# Nanobody variants against a GIY-YIG nuclease family protein

The target, a GIY-YIG nuclease family protein: MERGGCIYIMSNYQRTTLYIGVTSDLRGRIYEHQNKVYPKSFTSKYNLTLCVYYEVYTSIEEAIDREKQLKKME

The starting nanobody, numbered sequentially along its chain: QVQLQESGGGLVQAGGSLRLSCTTSGFSFSILLRSWFRQAPGEEREFVGRILVIIDLPRYADSVKGRFTISRDNAKNTFYLQMNSLKTEDTAVYYCVALLPGDDNAYWGQGTQVTVSS

Computed backbone of the complex, before any changes:
Amino acid sequence: MERGGCIYIMSNYQRTTLYIGVTSDLRGRIYEHQNKVYPKSFTSKYNLTLCVYYEVYTSIEEAIDREKQLKKME
Amino acid sequence: QVQLQESGGGLVQAGGSLRLSCTTSGFSFSILLRSWFRQAPGEEREFVGRILVIIDLPRYADSVKGRFTISRDNAKNTFYLQMNSLKTEDTAVYYCVALLPGDDNAYWGQGTQVTVSS
């Protein structure tokens, strides 16, 4: 049984730094970034609280493949 | 379908400059990410730089930082790579690449040769 997945991009207000992620729970993951649930994380350290882009896929495997594609361009 | 065409390659002396162009055509108007890659003979493709179009945020490989600049002209659907202070190790075929929103294909140009002589 496949679960859905998303890729998403977080940034700071000034749009100077970004983070590319993948998740099966977009709303929950954005909440964690915005509330610095993991205070030592990259997104907490650089205050990346804005979700500036996302794409939804019917399987998490497709989303993971897309994340890898995007990260090759880093 | 989206098509990319590189131009501007050629022979240049070390220390010189060259500007590559990548013109996009097709029915899609939205680009997520544009990138330059290069490949020297016998080597794998190497990332050069990219811009995430939605936030206009460039990133460059360490080997080209401070020497190469990415820019674009949306009116002409054209993406540029300005290469300054060229070195012989910059010799390669240069490819432009586009990723579109929600499309798992990467769209590649045919490549343009850049040769830097000493």
């Amino acid at each position: 049984m496949e679960r859905g997945g998303c890729i998403y991009i977080m940034s700071n207000y000034q749009r100077t730094t970004l983070y590319i992620g993948v998740t099966s729970d977009l709303r929950g993951r954005i909440y964690e970034h915005q509330n610095k649930v993991y205070p030592k994380s990259f997104t907490s350290k650089y205050n990346l609280t804005l979700c500036v882009y996302y794409e939804v896929y019917t399987s998490i495997e497709e989303a993971i493949d897309r994340e890898k594609q995007l990260k090759k361009m880093e | 379908q989206v098509q990319l065409q590189e131009s501007g390659g050629g022979l240049v002396q070390a220390g010189g400059s060259l500007r590559l162009s990548c013109t996009t055509s097709g029915f899609s108007f939205s680009i997520l990410l544009r990138s330059w890659f290069r490949q020297a003979p016998g080597e794998e493709r190497e990332f050069v730089g990219r811009i995430l179009v939605i936030i206009d945020l460039p990133r460059y490989a360490d080997s080209v930082k401070g020497r190469f600049t990415i820019s674009r002209d949306n009116a002409k659907n054209t993406f540029y790579l300005q290469m300054n202070s060229l070195k012989t190790e910059d010799t390669a075929v240069y490819y432009c690449v586009a990723l579109l929103p929600g499309d798992d294909n990467a769209y590649w140009g045919q490549g343009t040769q850049v040769t830097v002589s000493s």

Nothing here is measured: all structures and all effects on binding are a model's predictions.

1. The first design changes binder arginine 59 to histidine in CDR2 and leucine 100 to tryptophan in CDR3. Arg59 forms a salt bridge with target Glu74, and the Leu100 backbone hydrogen-bonds to target Arg66. The predicted effect is negative, so the starting nanobody stays the best design so far. The variant cannot be placed reliably on the target. A shorter, mostly neutral histidine would probably give up the salt bridge, though the bulky tryptophan may also contribute.

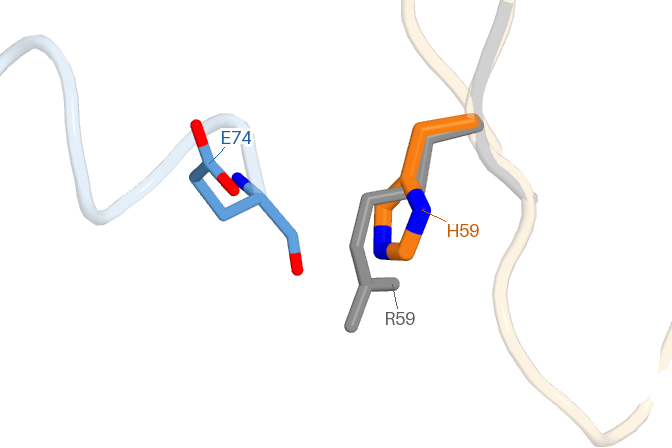
Arginine 59 to histidine near target Glu74, laid onto the earlier pose, with the old side chain gray, the new one orange and target residues blue. Throughout, dashed lines are the polar contacts of just the one model drawn; the discussion ignores those that don't recur across predictions.

2. Binder aspartate 104, in CDR3, changes to proline. Asp104 hydrogen-bonds to target Gln69 through its backbone. Computed binding goes up sharply, and this becomes the best design so far. Pro104 makes the same bond, so the contacts do not explain the gain. Proline restricts backbone rotation and may hold the loop in a shape that suits the target; removing a negative charge could also matter.

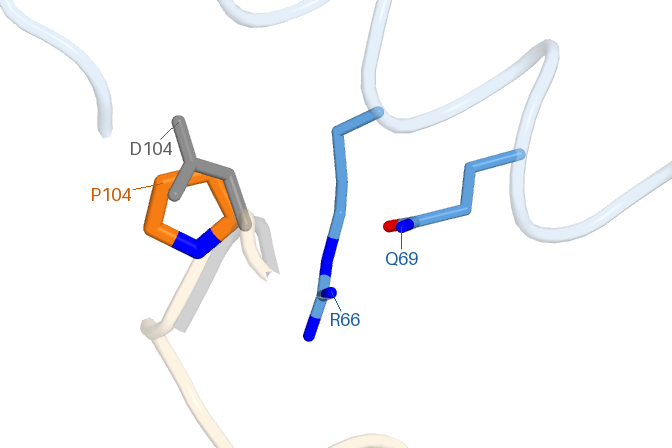
Aspartate 104 to proline, with target Arg66 and Gln69.

3. With Pro104 carried forward, CDR3 takes two edits, leucine 99 to arginine and glycine 102 to phenylalanine. Leu99 rests against target Gln69 and Met73, while the Gly102 backbone bonds to target Glu55. The pair is expected to hurt and is dropped. Both positions keep their partners, and Phe102 adds packing against Glu55, but Arg99 brings its positive charge near target Arg66. Binder Arg50 also loses its hold on Met73, and Pro104 its bond to Gln69. These costs may outweigh the added packing, although the edits cannot be separated here.

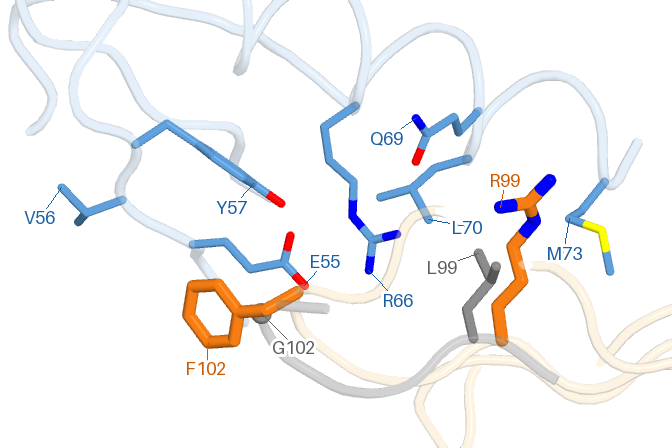
Leucine 99 to arginine and glycine 102 to phenylalanine, with target Glu55, Arg66, Gln69 and Met73.

4. This design combines arginine 34 to methionine in CDR1 with glycine 102 to phenylalanine. Arg34 has no consistent contact with the target, and Gly102 has its backbone bond to target Glu55. Computed binding goes down, and neither edit is kept. Met34 likewise finds no steady partner, while Phe102 lies against Glu55 and retains the bond. The backbone of target Met73 now bonds to binder Ser35 in place of Arg50. Nothing in these contacts clearly accounts for the decline.

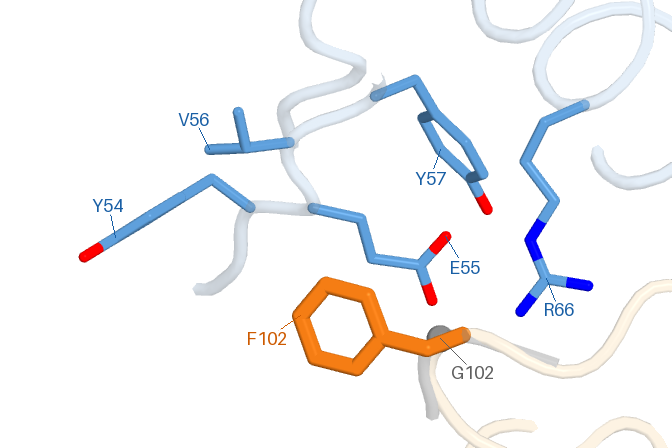
Glycine 102 to phenylalanine, with target Tyr54 through Tyr57 and Arg66.

5. The edits are leucine 32 to tyrosine in CDR1 and arginine 50 to tyrosine in CDR2. Leu32 sits against target Tyr53. Arg50 touches target Met73, bonds to its backbone and forms a salt bridge with target Glu74. The predicted effect is strongly negative, and the model settles on no dependable binding arrangement. Tyrosine cannot replace the charge of Arg50, and its ring may be too large at position 32; either could be responsible.

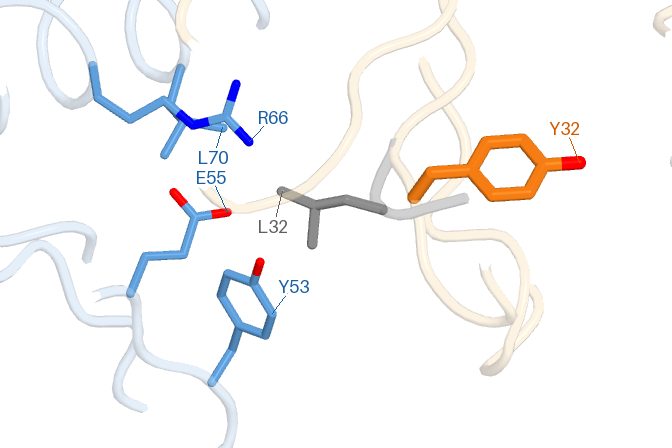
Leucine 32 to tyrosine, laid onto the earlier pose, with target Tyr53, Glu55, Arg66 and Leu70.

6. Glycine 102 to phenylalanine is now the only edit, at the CDR3 position whose backbone bonds to target Glu55. It is expected to hurt, so glycine stays. The bond survives, the ring leans on Glu55, and binder Ile55 gains contact with target Leu18, yet the extra contact brings no benefit. The loop may need a backbone shape that glycine adopts easily, or an aromatic ring may be a poor neighbour for the carboxylate. This edit could be enough to explain design 4.

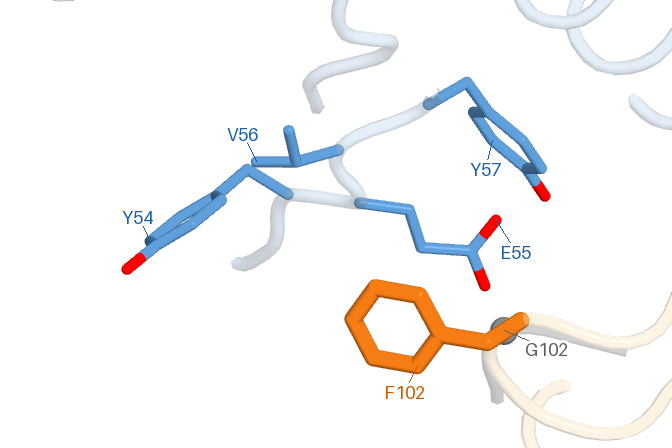
Glycine 102 to phenylalanine, with target Tyr54, Glu55, Val56 and Tyr57.

7. Leucine 99 to arginine is made alone, replacing the CDR3 side chain that rests on target Gln69 and Met73. Computed binding goes down steeply, and the edit is set aside. The modelled complex is too uncertain to give contacts. In this sequence background, another positive charge near target Arg66 may be hard to accommodate. Why the loss is milder alongside Phe102 in design 3 is unexplained.

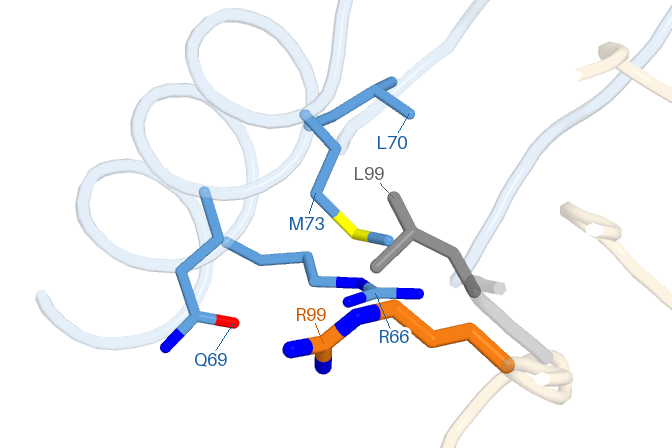
Leucine 99 to arginine, with target Arg66, Gln69, Leu70 and Met73.

8. Isoleucine 55 changes to proline in CDR2, and aspartate 103 to tyrosine in CDR3. Ile55 lies against target Arg15 and Val52, and the Asp103 backbone bonds to target Arg66. Together the edits are expected to hurt badly. No trustworthy pose emerges. Proline could distort CDR2 and reduce its hydrophobic contact, while tyrosine removes a negative charge that may complement Arg66.

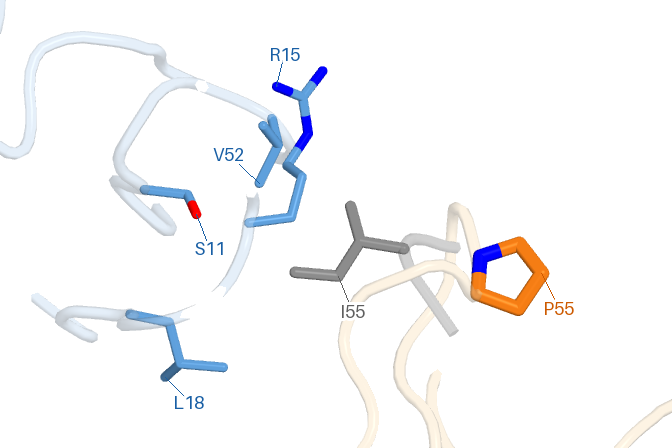
Isoleucine 55 to proline, with target Ser11, Arg15, Leu18 and Val52.

9. Binder arginine 59 to histidine is paired with aspartate 103 to glutamine. The old residues supply a salt bridge to target Glu74 and a backbone bond to target Arg66, respectively. The predicted effect is large and negative, and the binder's position is left unresolved. His59 also appears in design 1, which casts suspicion on losing the salt bridge, but neither design isolates it.

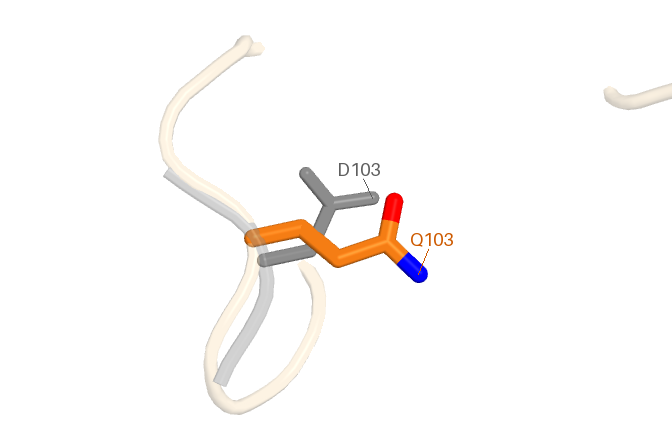
Aspartate 103 to glutamine, with no target residue close enough to be drawn.

10. A single CDR1 edit, leucine 32 to threonine, alters the side chain that meets target Tyr53. Computed binding goes far down, leaving design 2 the best design so far. Although there is no reliable structure to inspect, the loss belongs to this edit. Threonine is shorter and more polar, and probably cannot cover the tyrosine ring as leucine does.

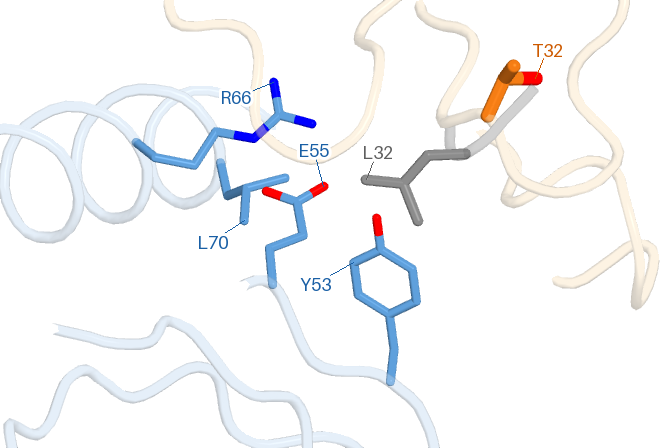
Leucine 32 to threonine, laid onto the earlier pose, with target Tyr53, Glu55, Arg66 and Leu70.

11. This design joins binder arginine 34 to methionine with leucine 99 to arginine. Arg34 has no steady target partner, and Leu99 touches target Gln69 and Met73. The predicted effect is positive, and both edits are carried forward. Arg99 keeps the packing and bonds to the Gln69 backbone, despite lying near target Arg66; Met34 only grazes Met73. Binder Leu32 and Leu33 reach target Leu70, Ser35 takes over from Arg50 in bonding to the Met73 backbone, and Pro104 loses its bond to Gln69. Met34 is the only difference from design 7, so the value of Arg99 depends on position 34. Removing Arg34 plausibly makes room for the new arginine or relieves repulsion within the binder.

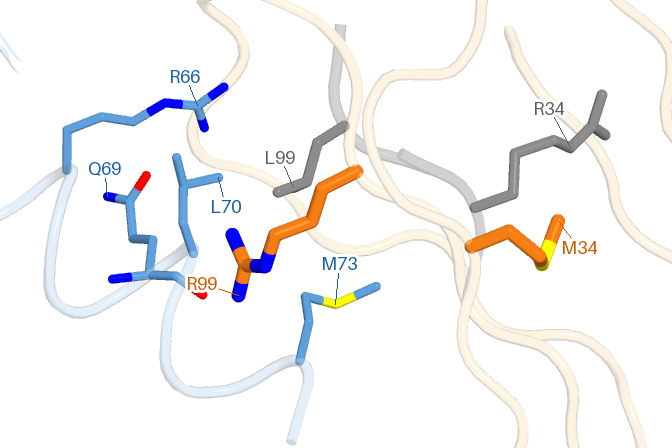
Leucine 99 to arginine and arginine 34 to methionine, with target Arg66, Gln69, Leu70 and Met73.

12. In CDR1, serine 28 changes to valine and phenylalanine 29 to aspartate. Neither old residue touches the target consistently. The pair is expected to help, making this the best design so far. The new residues make no steady contact either, so the interface offers no direct explanation. An effect on loop shape or overall charge is possible, and neither edit can be credited separately.

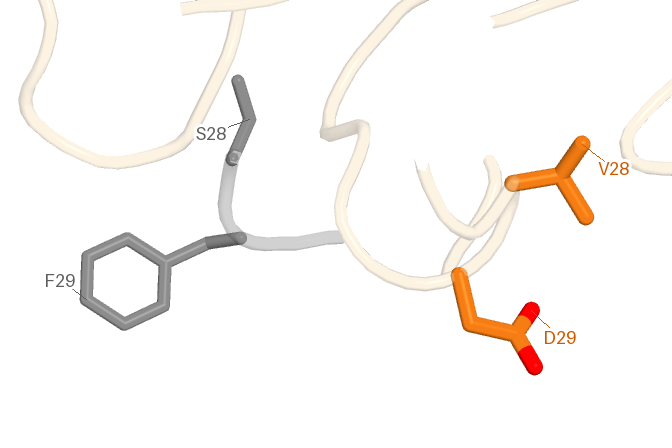
Serine 28 to valine and phenylalanine 29 to aspartate, with the old binder laid onto the new pose and no target residue near enough to draw.

13. The next edits are serine 35 to isoleucine in CDR1 and arginine 99 to asparagine in CDR3. Ser35 bonds to the backbone of target Met73; Arg99 bonds to that of target Gln69 and lies against both residues. Computed binding goes down heavily, with no well-defined complex. Isoleucine has no hydroxyl to offer, and asparagine lacks arginine's reach, so either edit may loosen the hold on this target helix.

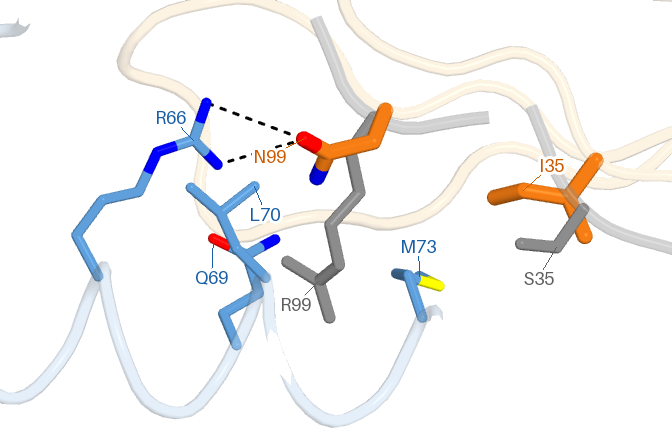
Arginine 99 to asparagine and serine 35 to isoleucine, with target Arg66, Gln69, Leu70 and Met73.

14. Binder leucine 32 changes to asparagine and glycine 102 to tyrosine. Leu32 now spans target Tyr53 and Leu70, and the Gly102 backbone bonds to target Glu55. A strongly negative effect is predicted, and the binder's placement is uncertain. The result fits designs 10 and 6: a polar residue probably weakens a hydrophobic contact, while an aromatic one may burden the loop at glycine's position.

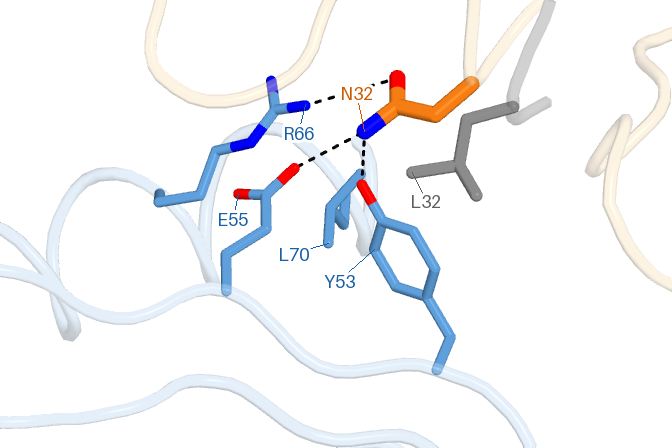
Leucine 32 to asparagine, with target Tyr53, Glu55, Arg66 and Leu70.

15. CDR3 takes arginine 99 to alanine and glycine 102 to asparagine. Arg99 contacts target Gln69 and Met73 and bonds to the Gln69 backbone, while Gly102 bonds to target Glu55. These edits are expected to hurt. Ala99 still touches Met73 but no longer reaches Gln69, which gains a bond from the backbone of binder Asn105. Asn102 keeps its backbone bond and presses against Glu55. Losing arginine's reach or glycine's flexibility seems to cost more than is saved by removing the charge near target Arg66.

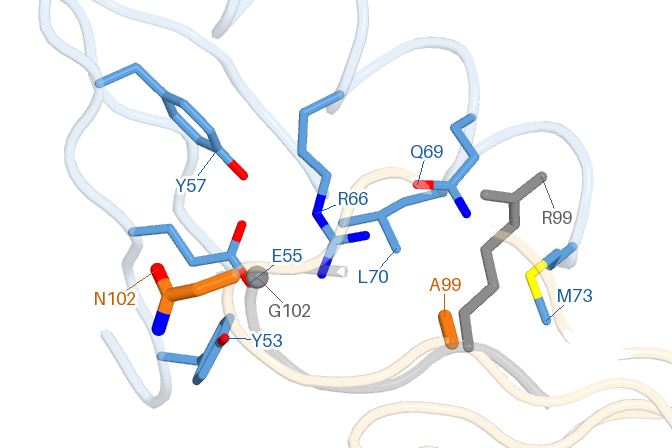
Arginine 99 to alanine and glycine 102 to asparagine, with target Glu55, Arg66, Gln69 and Met73.

16. Arginine 99 changes to tyrosine and aspartate 103 to glutamate, both in CDR3. Arg99 engages target Gln69 and Met73, and the Asp103 backbone bonds to target Arg66. Computed binding goes down by a wide margin, and no new contacts can be read with confidence. A rigid ring may not fit where the flexible arginine lies. Glutamate preserves the charge at 103, but its extra length cannot be ruled out as a cause.

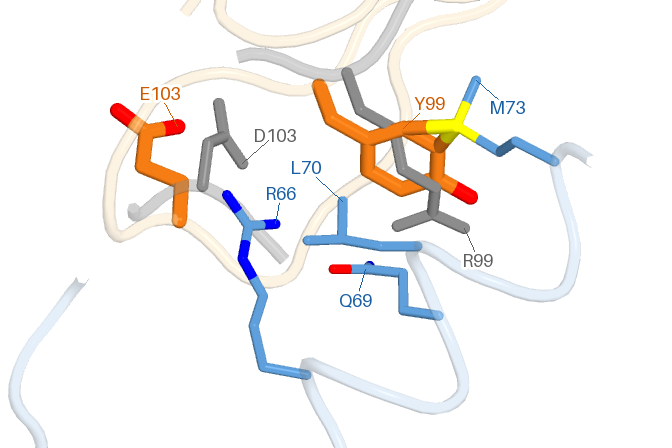
Arginine 99 to tyrosine and aspartate 103 to glutamate, with target Arg66, Gln69, Leu70 and Met73.

17. This design changes binder glycine 102 to asparagine and proline 104 to leucine. Gly102 bonds to target Glu55, while Pro104 now only brushes target Arg66 and Gln69. The combination is expected to hurt greatly. Asn102 keeps the bond and adds packing, the Leu104 backbone bonds to Gln69, and binder Arg99 shifts its bond from the Gln69 backbone to the side chain. With so much contact retained, the likelier cost is loop shape, since both glycine and proline are gone.

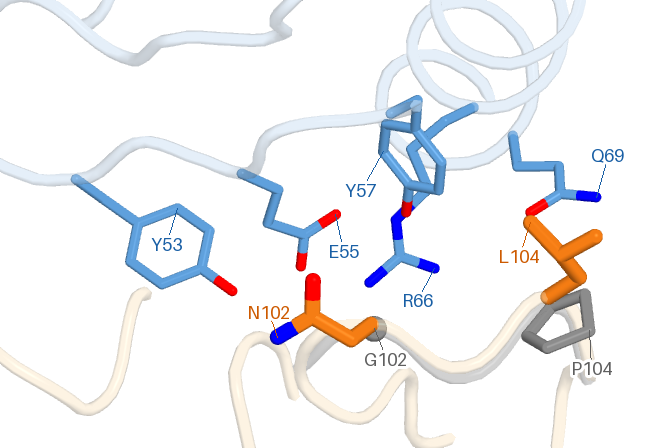
Glycine 102 to asparagine and proline 104 to leucine, with target Glu55, Arg66 and Gln69.

18. Arginine 59 to proline in CDR2 comes with alanine 98 to aspartate in CDR3. Arg59 forms its salt bridge with target Glu74, and Ala98 lightly contacts target Met73. The predicted effect is severely negative, and the model finds no convincing pose. Proline cannot form the salt bridge and may disturb the backbone, while aspartate would put a charge near the hydrophobic methionine. Either could explain the result.

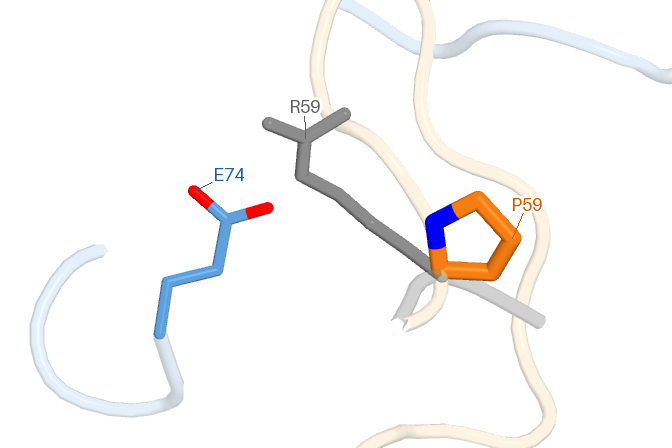
Arginine 59 to proline, laid onto the earlier pose, with target Glu74.

19. The CDR3 edits are glycine 102 to tryptophan and proline 104 to threonine. Gly102 bonds through its backbone to target Glu55, and Pro104 skims target Arg66 and Gln69. Computed binding goes down, and neither edit is kept. Trp102 retains the bond and covers target Glu55 and Val56, while Thr104 makes the same faint contacts as proline. The contacts alone do not explain the loss, which again suggests a less suitable loop conformation.

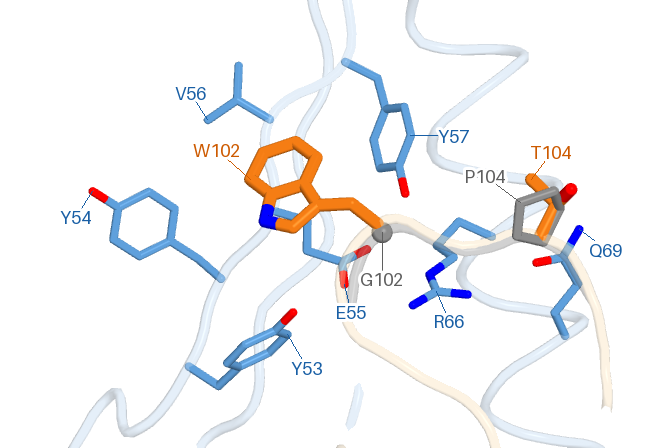
Glycine 102 to tryptophan and proline 104 to threonine, with target Glu55, Val56, Arg66 and Gln69.

The best design overall is design 12, whose predicted binding is far better than that of the starting nanobody. It carries serine 28 to valine, phenylalanine 29 to aspartate, arginine 34 to methionine, leucine 99 to arginine and aspartate 104 to proline.

Its sequence: QVQLQESGGGLVQAGGSLRLSCTTSGFVDSILLMSWFRQAPGEEREFVGRILVIIDLPRYADSVKGRFTISRDNAKNTFYLQMNSLKTEDTAVYYCVARLPGDPNAYWGQGTQVTVSS

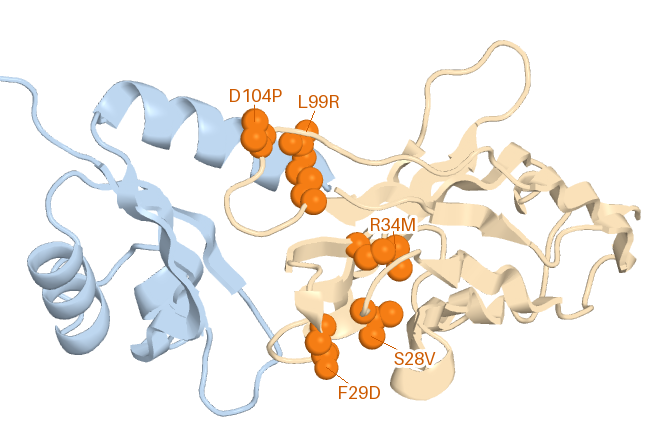
The whole final complex, with the target pale blue, the binder pale orange and the side chains that differ from the start as orange spheres.

The predictions favor a binder that surrounds target Met73 with hydrophobic side chains and meets neighbouring Glu74 with positive charge. Binder Leu33, Val97 and the framework residues Phe37 and Phe47 gather around the methionine, Ser35 bonds to its backbone, and Arg50 and Arg59 form salt bridges with the glutamate. In CDR2, the aliphatic Leu52, Ile54, Ile55 and Leu57 cover the target surface formed by Ile9, Arg15 through Leu18, Val52 and Tyr53. These preferences rest on modelled contacts and, at some positions, paired edits. The case for leucine at binder position 32, against target Tyr53 and Leu70, is more direct, because threonine alone sharply lowers computed binding.

In CDR3, the predictions favor glycine at 102 and proline at 104, probably to shape a loop whose backbone bonds to target Glu55 and Arg66. Arginine at 99 reaches the backbone of target Gln69, but is favored only with methionine replacing binder Arg34. Binder Val28 and Asp29 are favored as a pair, without steady target contact. The predictions argue against small polar residues at 32, giving up the arginines facing Glu74, combining Arg34 with Arg99, and adding a side chain at 102 for the sake of more contact.